Biochemist: The target is small ribosomal subunit protein uS8 from the Microgenomates group: MVNYPIGDFLIKLKNAALAGRSEVVMPYSKLVFKVAELLKKEKYLRDIKKNEGDLVVDLAYMKKQPVLVEMKLVSKPGRRVYKKVDQLKKLKGLSFYIISTPEGVMTSKEAIKKNLGGEVISEIH

The starting binder is a nanobody, numbered sequentially along its chain: QLQLVESGGGLVQAGGSMRLSCAASRNIINYVVGWHRQAPGKQRELVAKIIYENPYYADSVKGRFTISRDNTKNTVYLQMNSLKVEDTAVYYCAAQDLYTMEVYWGQGTQVTVSS

The predicted pose of the binder on its target:
Amino acid sequence: MVNYPIGDFLIKLKNAALAGRSEVVMPYSKLVFKVAELLKKEKYLRDIKKNEGDLVVDLAYMKKQPVLVEMKLVSKPGRRVYKKVDQLKKLKGLSFYIISTPEGVMTSKEAIKKNLGGEVISEIH
Amino acid sequence: QLQLVESGGGLVQAGGSMRLSCAASRNIINYVVGWHRQAPGKQRELVAKIIYENPYYADSVKGRFTISRDNTKNTVYLQMNSLKVEDTAVYYCAAQDLYTMEVYWGQGTQVTVSS
């Protein structure tokens, strides 16, 4: 078993979205919960619940299509990717990025506003 | 190769409206498409994007700008209302292939909002 709960969570969300499922369940952890909160704030998730040691999340849908269309892990076990603020500013394209910073998990936009670099977790559409 | 051509930019008075168009050289159904802008001396920033029918807007333009697409014409639109002087920038159309993640850019169109 790979001990990478954030990666496992994001992959489960991608797989659920592809299958047209709305609910994902996995073991609760504080770190995954904070990633889920960020995704709900950005409207990729509709709801988040804690249920006796489990984290239960509902994916957001718009007109019967999942809001989460695509996800790519950037950091992986054994190959972590870190970027300074100036490098974060150079991320191009139409993607939304999840960054782990000393002040918590946030979007690349938020990290840049706070002048924080960090670990680039994933690229999301 | 995907080619993108913007049109519709120009000079407009503050409070006015303008519609930008972006014509793609082929079908863009499997692309996320959107608009960035770059004001003089500033970094390029995402303004809006749309994946299938799901739009996203930067906070600075939410409620004033509307992105849409017409898949039969391979065209993306940005309707800009209640324009402000700070909306002055070069606006770039962008498309990103959902499978390869490759990004294509247009040449840009100037939008100038005068007070």
């Amino acid at each position: 078993m790979v001990n990478y709960p954030i990666g496992d969570f994001l992959i489960k969300l991608k797989n659920a979205a592809l299958a047209g499922r709305s609910e994902v369940v996995m073991p609760y952890s504080k770190l995954v919960f904070k990633v889920a909160e960020l995704l709900k704030k950005e409207k990729y998730l509709r709801d988040i619940k804690k249920n006796e040691g489990d984290l239960v999340v509902d994916l957001a849908y718009m007109k019967k299509q999942p809001v989460l269309v695509e996800m790519k892990l950037v950091s992986k076990p054994g190959r972590r990717v870190y970027k300074k603020v100036d490098q974060l500013k150079k991320l191009k394209g139409l993607s939304f990025y999840i960054i782990s910073t000393p002040e918590g998990v946030m979007t690349s936009k938020e990290a840049i506003k706070k002048n924080l670099g960090g670990e680039v977790i994933s690229e999301i559409h | 190769q995907l080619q993108l051509v913007e049109s519709g930019g120009g000079l407009v008075q503050a409070g006015g409206s303008m519609r930008l168009s972006c014509a793609a050289s082929r079908n863009i159904i499997n692309y996320v498409v959107g608009w960035h802008r770059q004001a003089p001396g500033k970094q390029r920033e995402l303004v809006a994007k749309i994946i299938y029918e799901n739009p996203y807007y930067a906070d600075s333009v939410k409620g004033r700008f509307t992105i849409s697409r017409d898949n039969t014409k391979n065209t993306v639109y940005l309707q800009m209302n209640s324009l402000k002087v700070e909306d002055t920038a070069v606006y770039y159309c962008a498309a990103q292939d959902l499978y390869t993640m490759e990004v294509y850019w247009g040449q840009g169109t100037q939008v100038t909002v005068s007070s």

Structural biologist: Every structure and binding outcome here is a prediction from a modeled interface, not a measurement.

Biochemist: What's your best estimate: does M101F in the binder strengthen, weaken or preserve binding?

Structural biologist: It strengthens it greatly, by this estimate. The methionine, in CDR3, lies against target E70, K72, E123 and H125. Phenylalanine keeps those neighbors and adds M71, so its broad ring probably fills the patch better. This variant becomes the template.

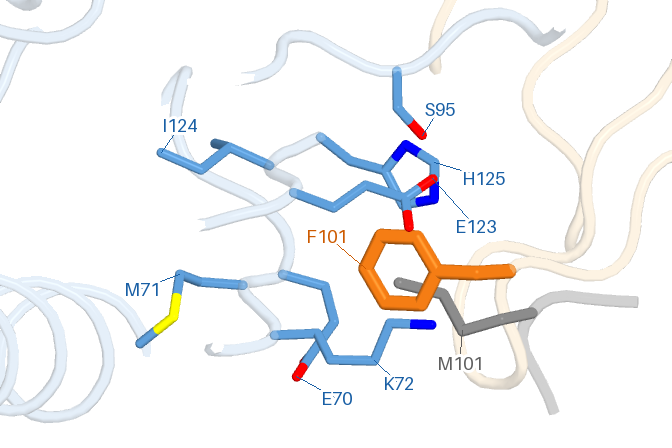
M101F near target E70, M71, K72, E123 and H125, with the old side chain gray, the new one orange and target residues blue. Here and below, any dashes link polar atoms that lie close in one sampled model; the text counts only contacts that most of the models share.

Biochemist: Could G34S cost the binder some of its grip?

Structural biologist: Yes, the predicted grip loosens sharply. This CDR1 glycine only grazes target L94, and with serine no reliable pose emerges. There may be no room for a side chain.

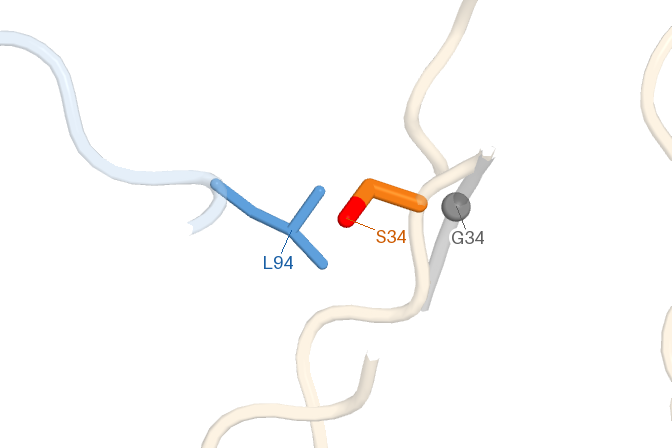
G34S laid onto the template's pose, beside target L94.

Biochemist: Frankly, is V103E bad news for binding?

Structural biologist: No, good news: predicted binding rises. The CDR3 valine rests on target G93, whereas glutamate hydrogen-bonds to that residue's backbone and lies against target K92, whose positive charge plausibly suits it. Binder H36 and Q96 also trade hydrogen bonds to the target backbone for packing. The edit joins the template.

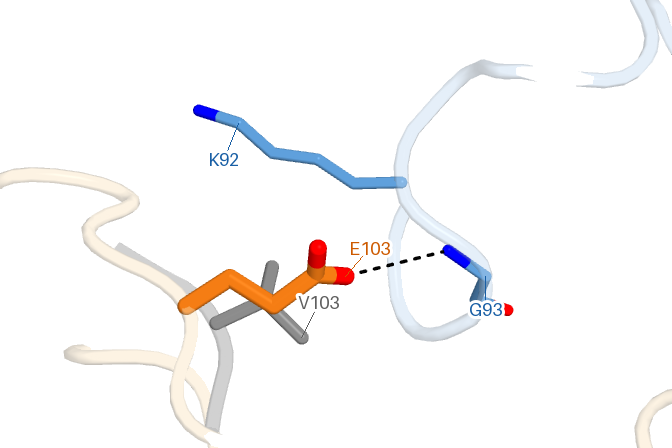
V103E with target K92 and G93.

Biochemist: Would you expect Q96M to strengthen, weaken or preserve binding?

Structural biologist: Weaken it greatly, by this estimate. The CDR3 glutamine hydrogen-bonds to target S95, E123 and H125. Methionine cannot replace those bonds, which may be why the binder shifts, leaving the new side chain against target M62.

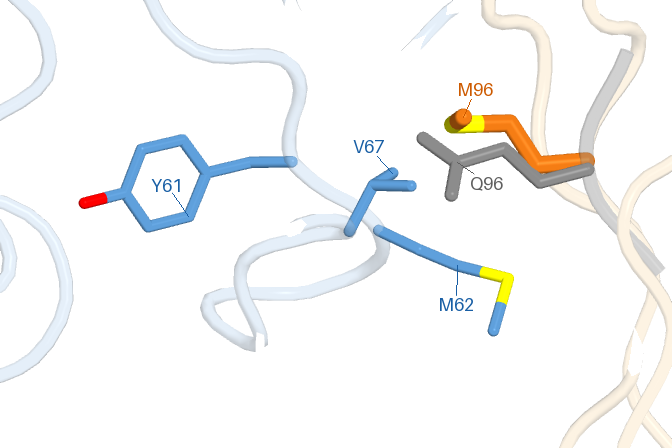
Q96M with the old binder laid onto the new pose, near target Y61, M62 and V67.

Biochemist: Could A94F loosen the binder's hold?

Structural biologist: Yes, the modeled hold is far weaker. Binder A94, in CDR3, sits against target L94, and the variant cannot be placed with confidence. A ring is probably too bulky where a methyl group fits.

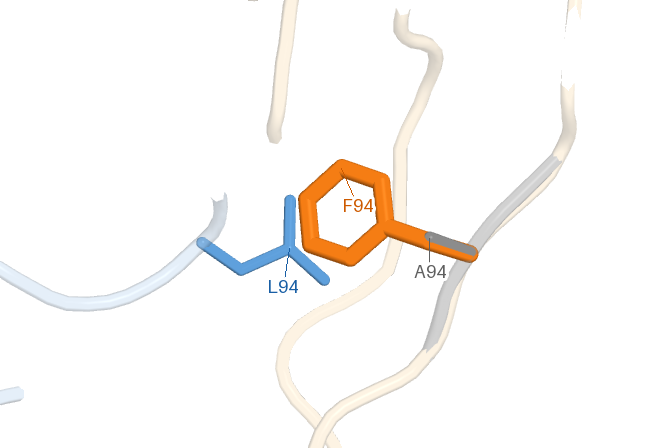
A94F laid onto the template's pose, beside target L94.

Biochemist: Is L98G bad news?

Structural biologist: No, the prediction is neutral. This CDR3 position loses its packing against target V69 and H125 but keeps its backbone hydrogen bond to H125. Binder I51 and E53 gain contact with target V69 and K63, respectively, perhaps compensating. The template keeps leucine.

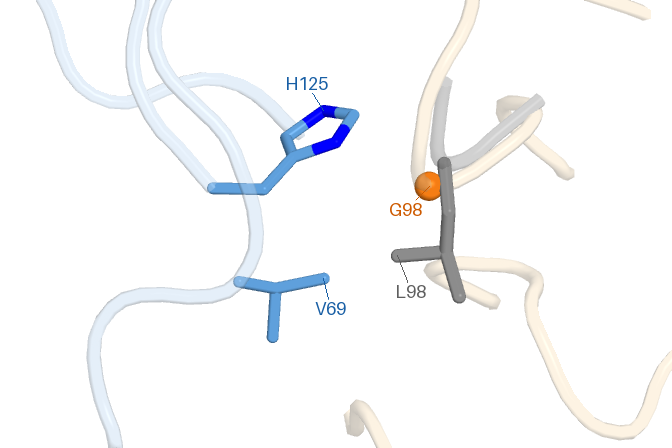
L98G with target V69 and H125.

Biochemist: Does Y99D strengthen, weaken or preserve binding?

Structural biologist: It weakens it greatly, by this estimate. The CDR3 tyrosine leans on target E70, while aspartate forms a salt bridge with target K43 in a shifted pose. Binder Q96 and L98 lose contacts with target H125. Repulsion from E70 may drive the move.

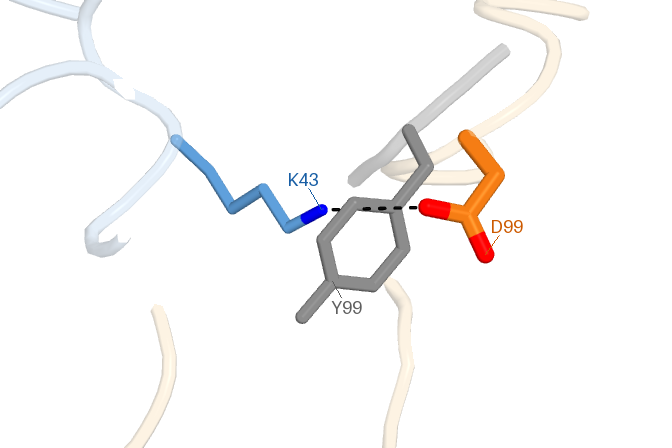
Y99D with the old binder laid onto the new pose, near target K43.

Biochemist: Could A95I cost some grip?

Structural biologist: No, the predicted grip stays about as before. Either side chain at this CDR3 position merely brushes target L94, which may explain the tolerance, though binder Q96 loses contact with target K92. The template keeps alanine.

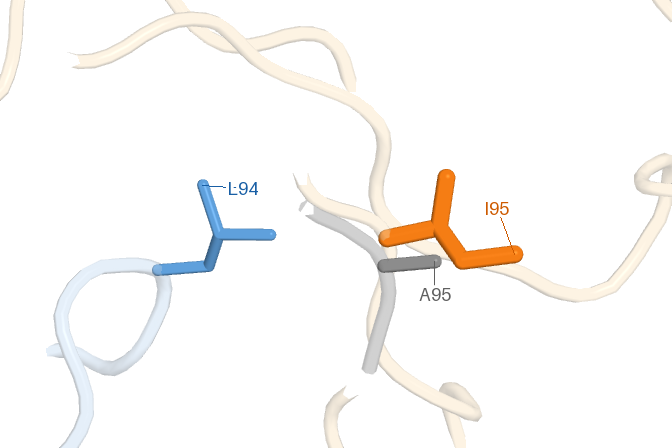
A95I beside target L94.

Biochemist: Is L98M bad news for binding?

Structural biologist: No, it's neutral news in the model. Methionine, flexible and nonpolar, retains the contact with target V69 and the backbone bond to target H125, though it no longer packs against that histidine. Leucine stays.

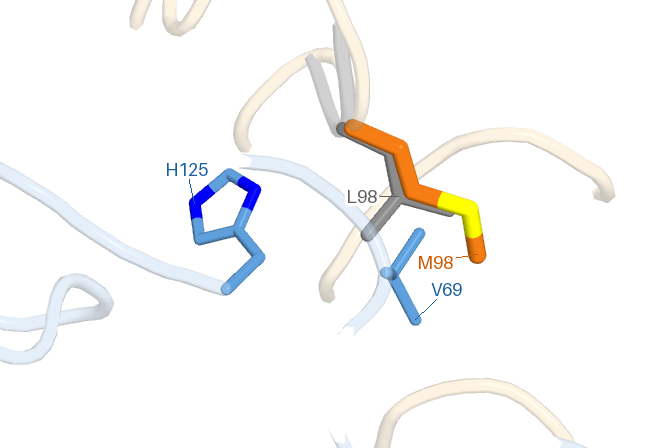
L98M with target V69 and H125.

Biochemist: What's your estimate for F101S: stronger, weaker or unchanged?

Structural biologist: Weaker, by this estimate. In the template the ring covers target E70, M71, K72, E123, I124 and H125. Serine gives up that packing for a hydrogen bond to K72, and binder L98 loses its backbone bond to target H125. Covering these strands seems worth more than the new polar contact.

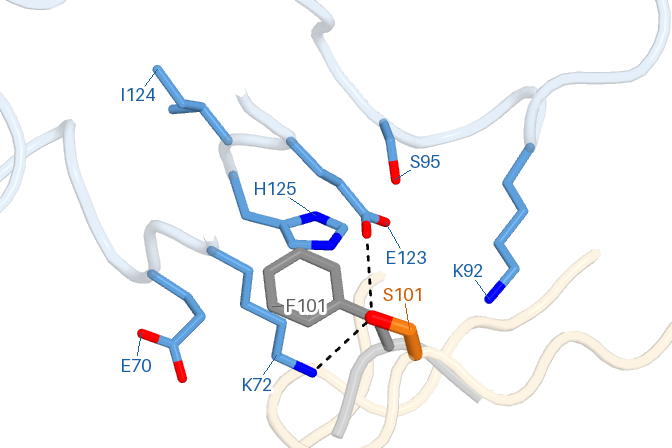
F101S with target E70, K72, E123, I124 and H125.

Biochemist: Could L98H cost the binder some grip?

Structural biologist: Yes, the computed grip loosens. Histidine keeps the contact with target V69 and the backbone bond to target H125, but loses the packing on H125. Methionine does the same without penalty, so these contacts don't explain the drop.

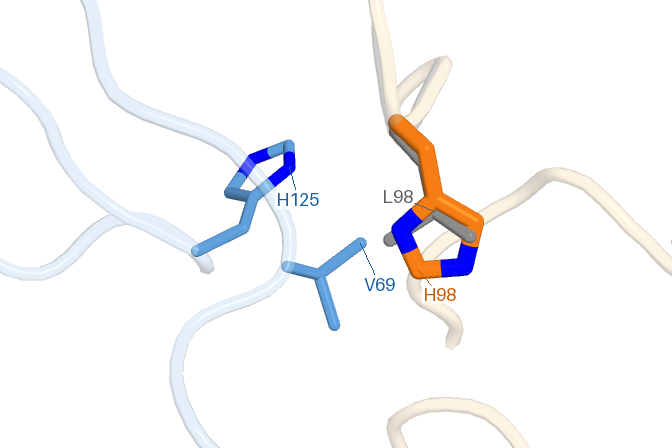
L98H with target V69 and H125.

Biochemist: Is D97N bad news?

Structural biologist: No, predicted binding is about the same. Aspartate and asparagine both only skim target H125 from this CDR3 position, so the charge appears to matter little. The template keeps aspartate.

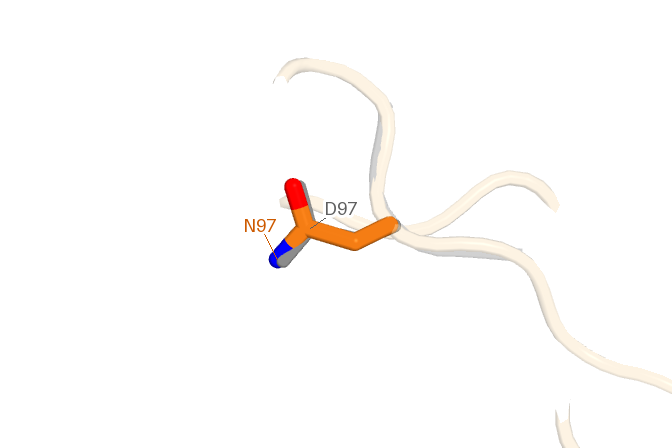
D97N, with no target residue close enough to be drawn.

Biochemist: Would E53D strengthen, weaken or preserve binding?

Structural biologist: Preserve it, by this estimate. The CDR2 glutamate forms a salt bridge with target K63, which the shorter aspartate hardly reaches. That bridge probably contributes little, as is common where water competes for charges. Glutamate stays.

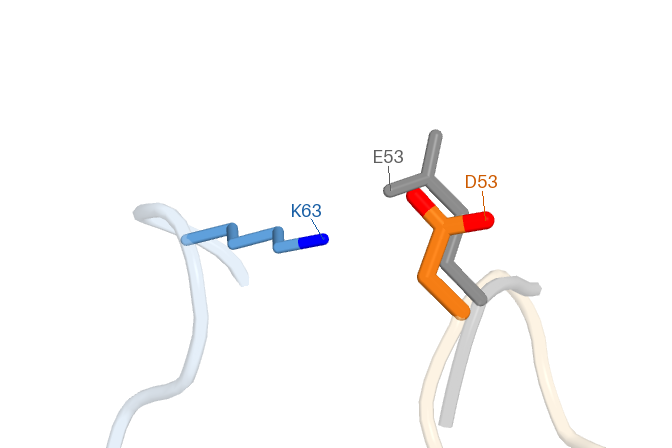
E53D beside target K63.

Biochemist: Could G34F loosen the hold on the target?

Structural biologist: Yes, severely, in the prediction. Glycine's faint contact with target L94 gives way to a complex with no dependable pose. Since small polar serine and large nonpolar phenylalanine both fare badly, the position seems to need glycine's size or backbone freedom.

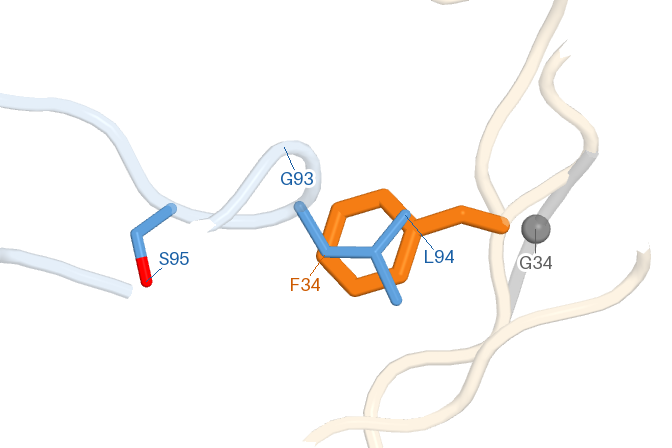
G34F laid onto the template's pose, near target G93, L94 and S95.

Biochemist: Plainly put, is K49L bad news?

Structural biologist: Yes, predicted binding suffers badly. The CDR2 lysine lies along target L94 and hydrogen-bonds to its backbone, while the leucine variant finds no convincing placement. Leucine is shorter and its side chain cannot donate that bond, a likely cause.

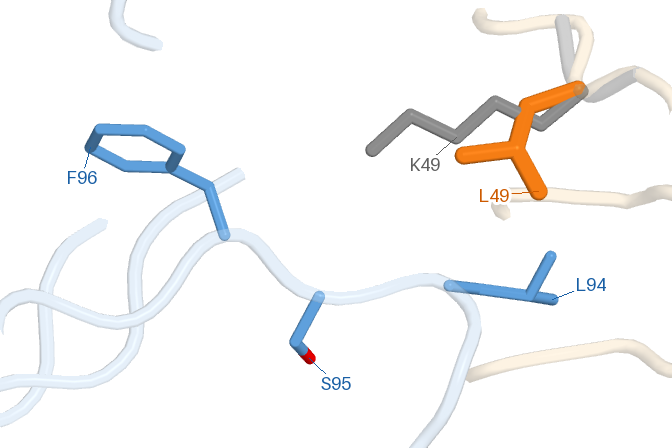
K49L laid onto the template's pose, near target L94, S95 and F96.

Biochemist: Does L98F strengthen, weaken or preserve binding?

Structural biologist: It weakens it, by this estimate. Phenylalanine still meets target V69 but loses both the packing and the backbone bond with target H125. With histidine also worse, and glycine and methionine tolerated, I infer that rigid rings fit poorly here.

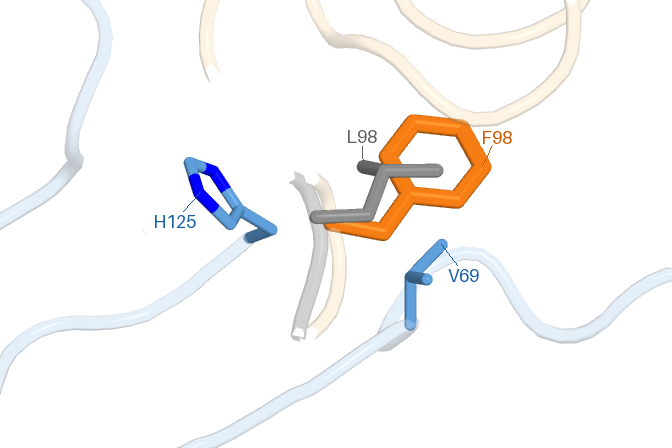
L98F with target V69 and H125.

Biochemist: Could Q96S cost the binder some of its grip?

Structural biologist: No, the predicted grip tightens. Serine keeps the contact with target L94 and the hydrogen bond to H125, while giving up glutamine's bonds to S95 and E123 and its packing on K92 and H125. Binder L98 loses its backbone bond too, but binder H36 and E103 gain bonds to the backbone of target G93 and L94, respectively. A smaller residue that stays polar, unlike methionine, may let that loop settle better. The edit joins the template.

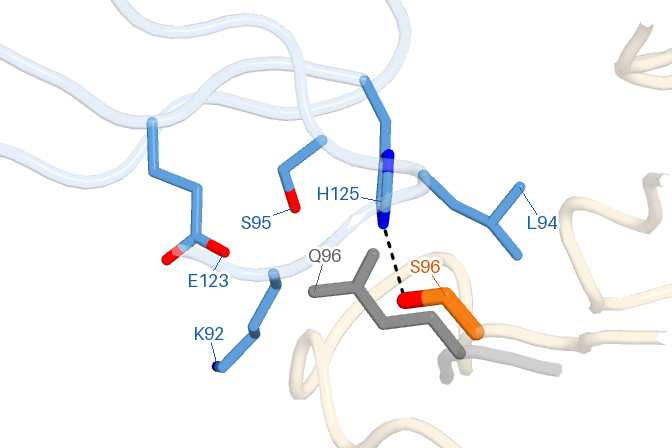
Q96S with target K92, L94, S95, E123 and H125.

Biochemist: Which variant comes out best overall?

Structural biologist: The one carrying M101F, V103E and Q96S. It is predicted to bind far better than the start, with a confidently modeled interface: QLQLVESGGGLVQAGGSMRLSCAASRNIINYVVGWHRQAPGKQRELVAKIIYENPYYADSVKGRFTISRDNTKNTVYLQMNSLKVEDTAVYYCAASDLYTFEEYWGQGTQVTVSS

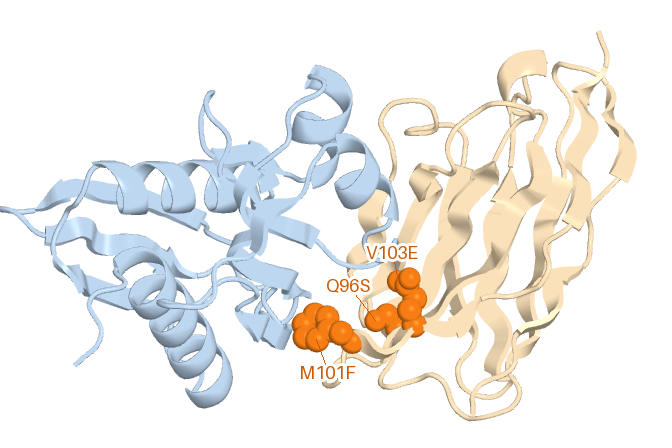
The whole final complex, with the target pale blue, the binder pale orange and the side chains that differ from the start as orange spheres.

Biochemist: So what does this target want from a binder?

Structural biologist: The predictions favor a close fit around the target loop containing K92, G93 and L94. On the binder, that means glycine at 34 and alanine at 94, apparently to leave room, lysine at 49 and glutamate at 103 to bond with the loop's backbone, and a small polar serine at 96 to reach target H125. For the target strands around E70, K72 and H125, they favor an aromatic ring at binder 101 and keeping tyrosine at 99.

Binder positions 53, 95 and 97 tolerate the edits tried, and 98 accepts glycine or methionine. The predictions argue against rings at 98, added bulk at 34 or 94, nonpolar replacements at 49 or 96, aspartate at 99 and shrinking 101 to serine.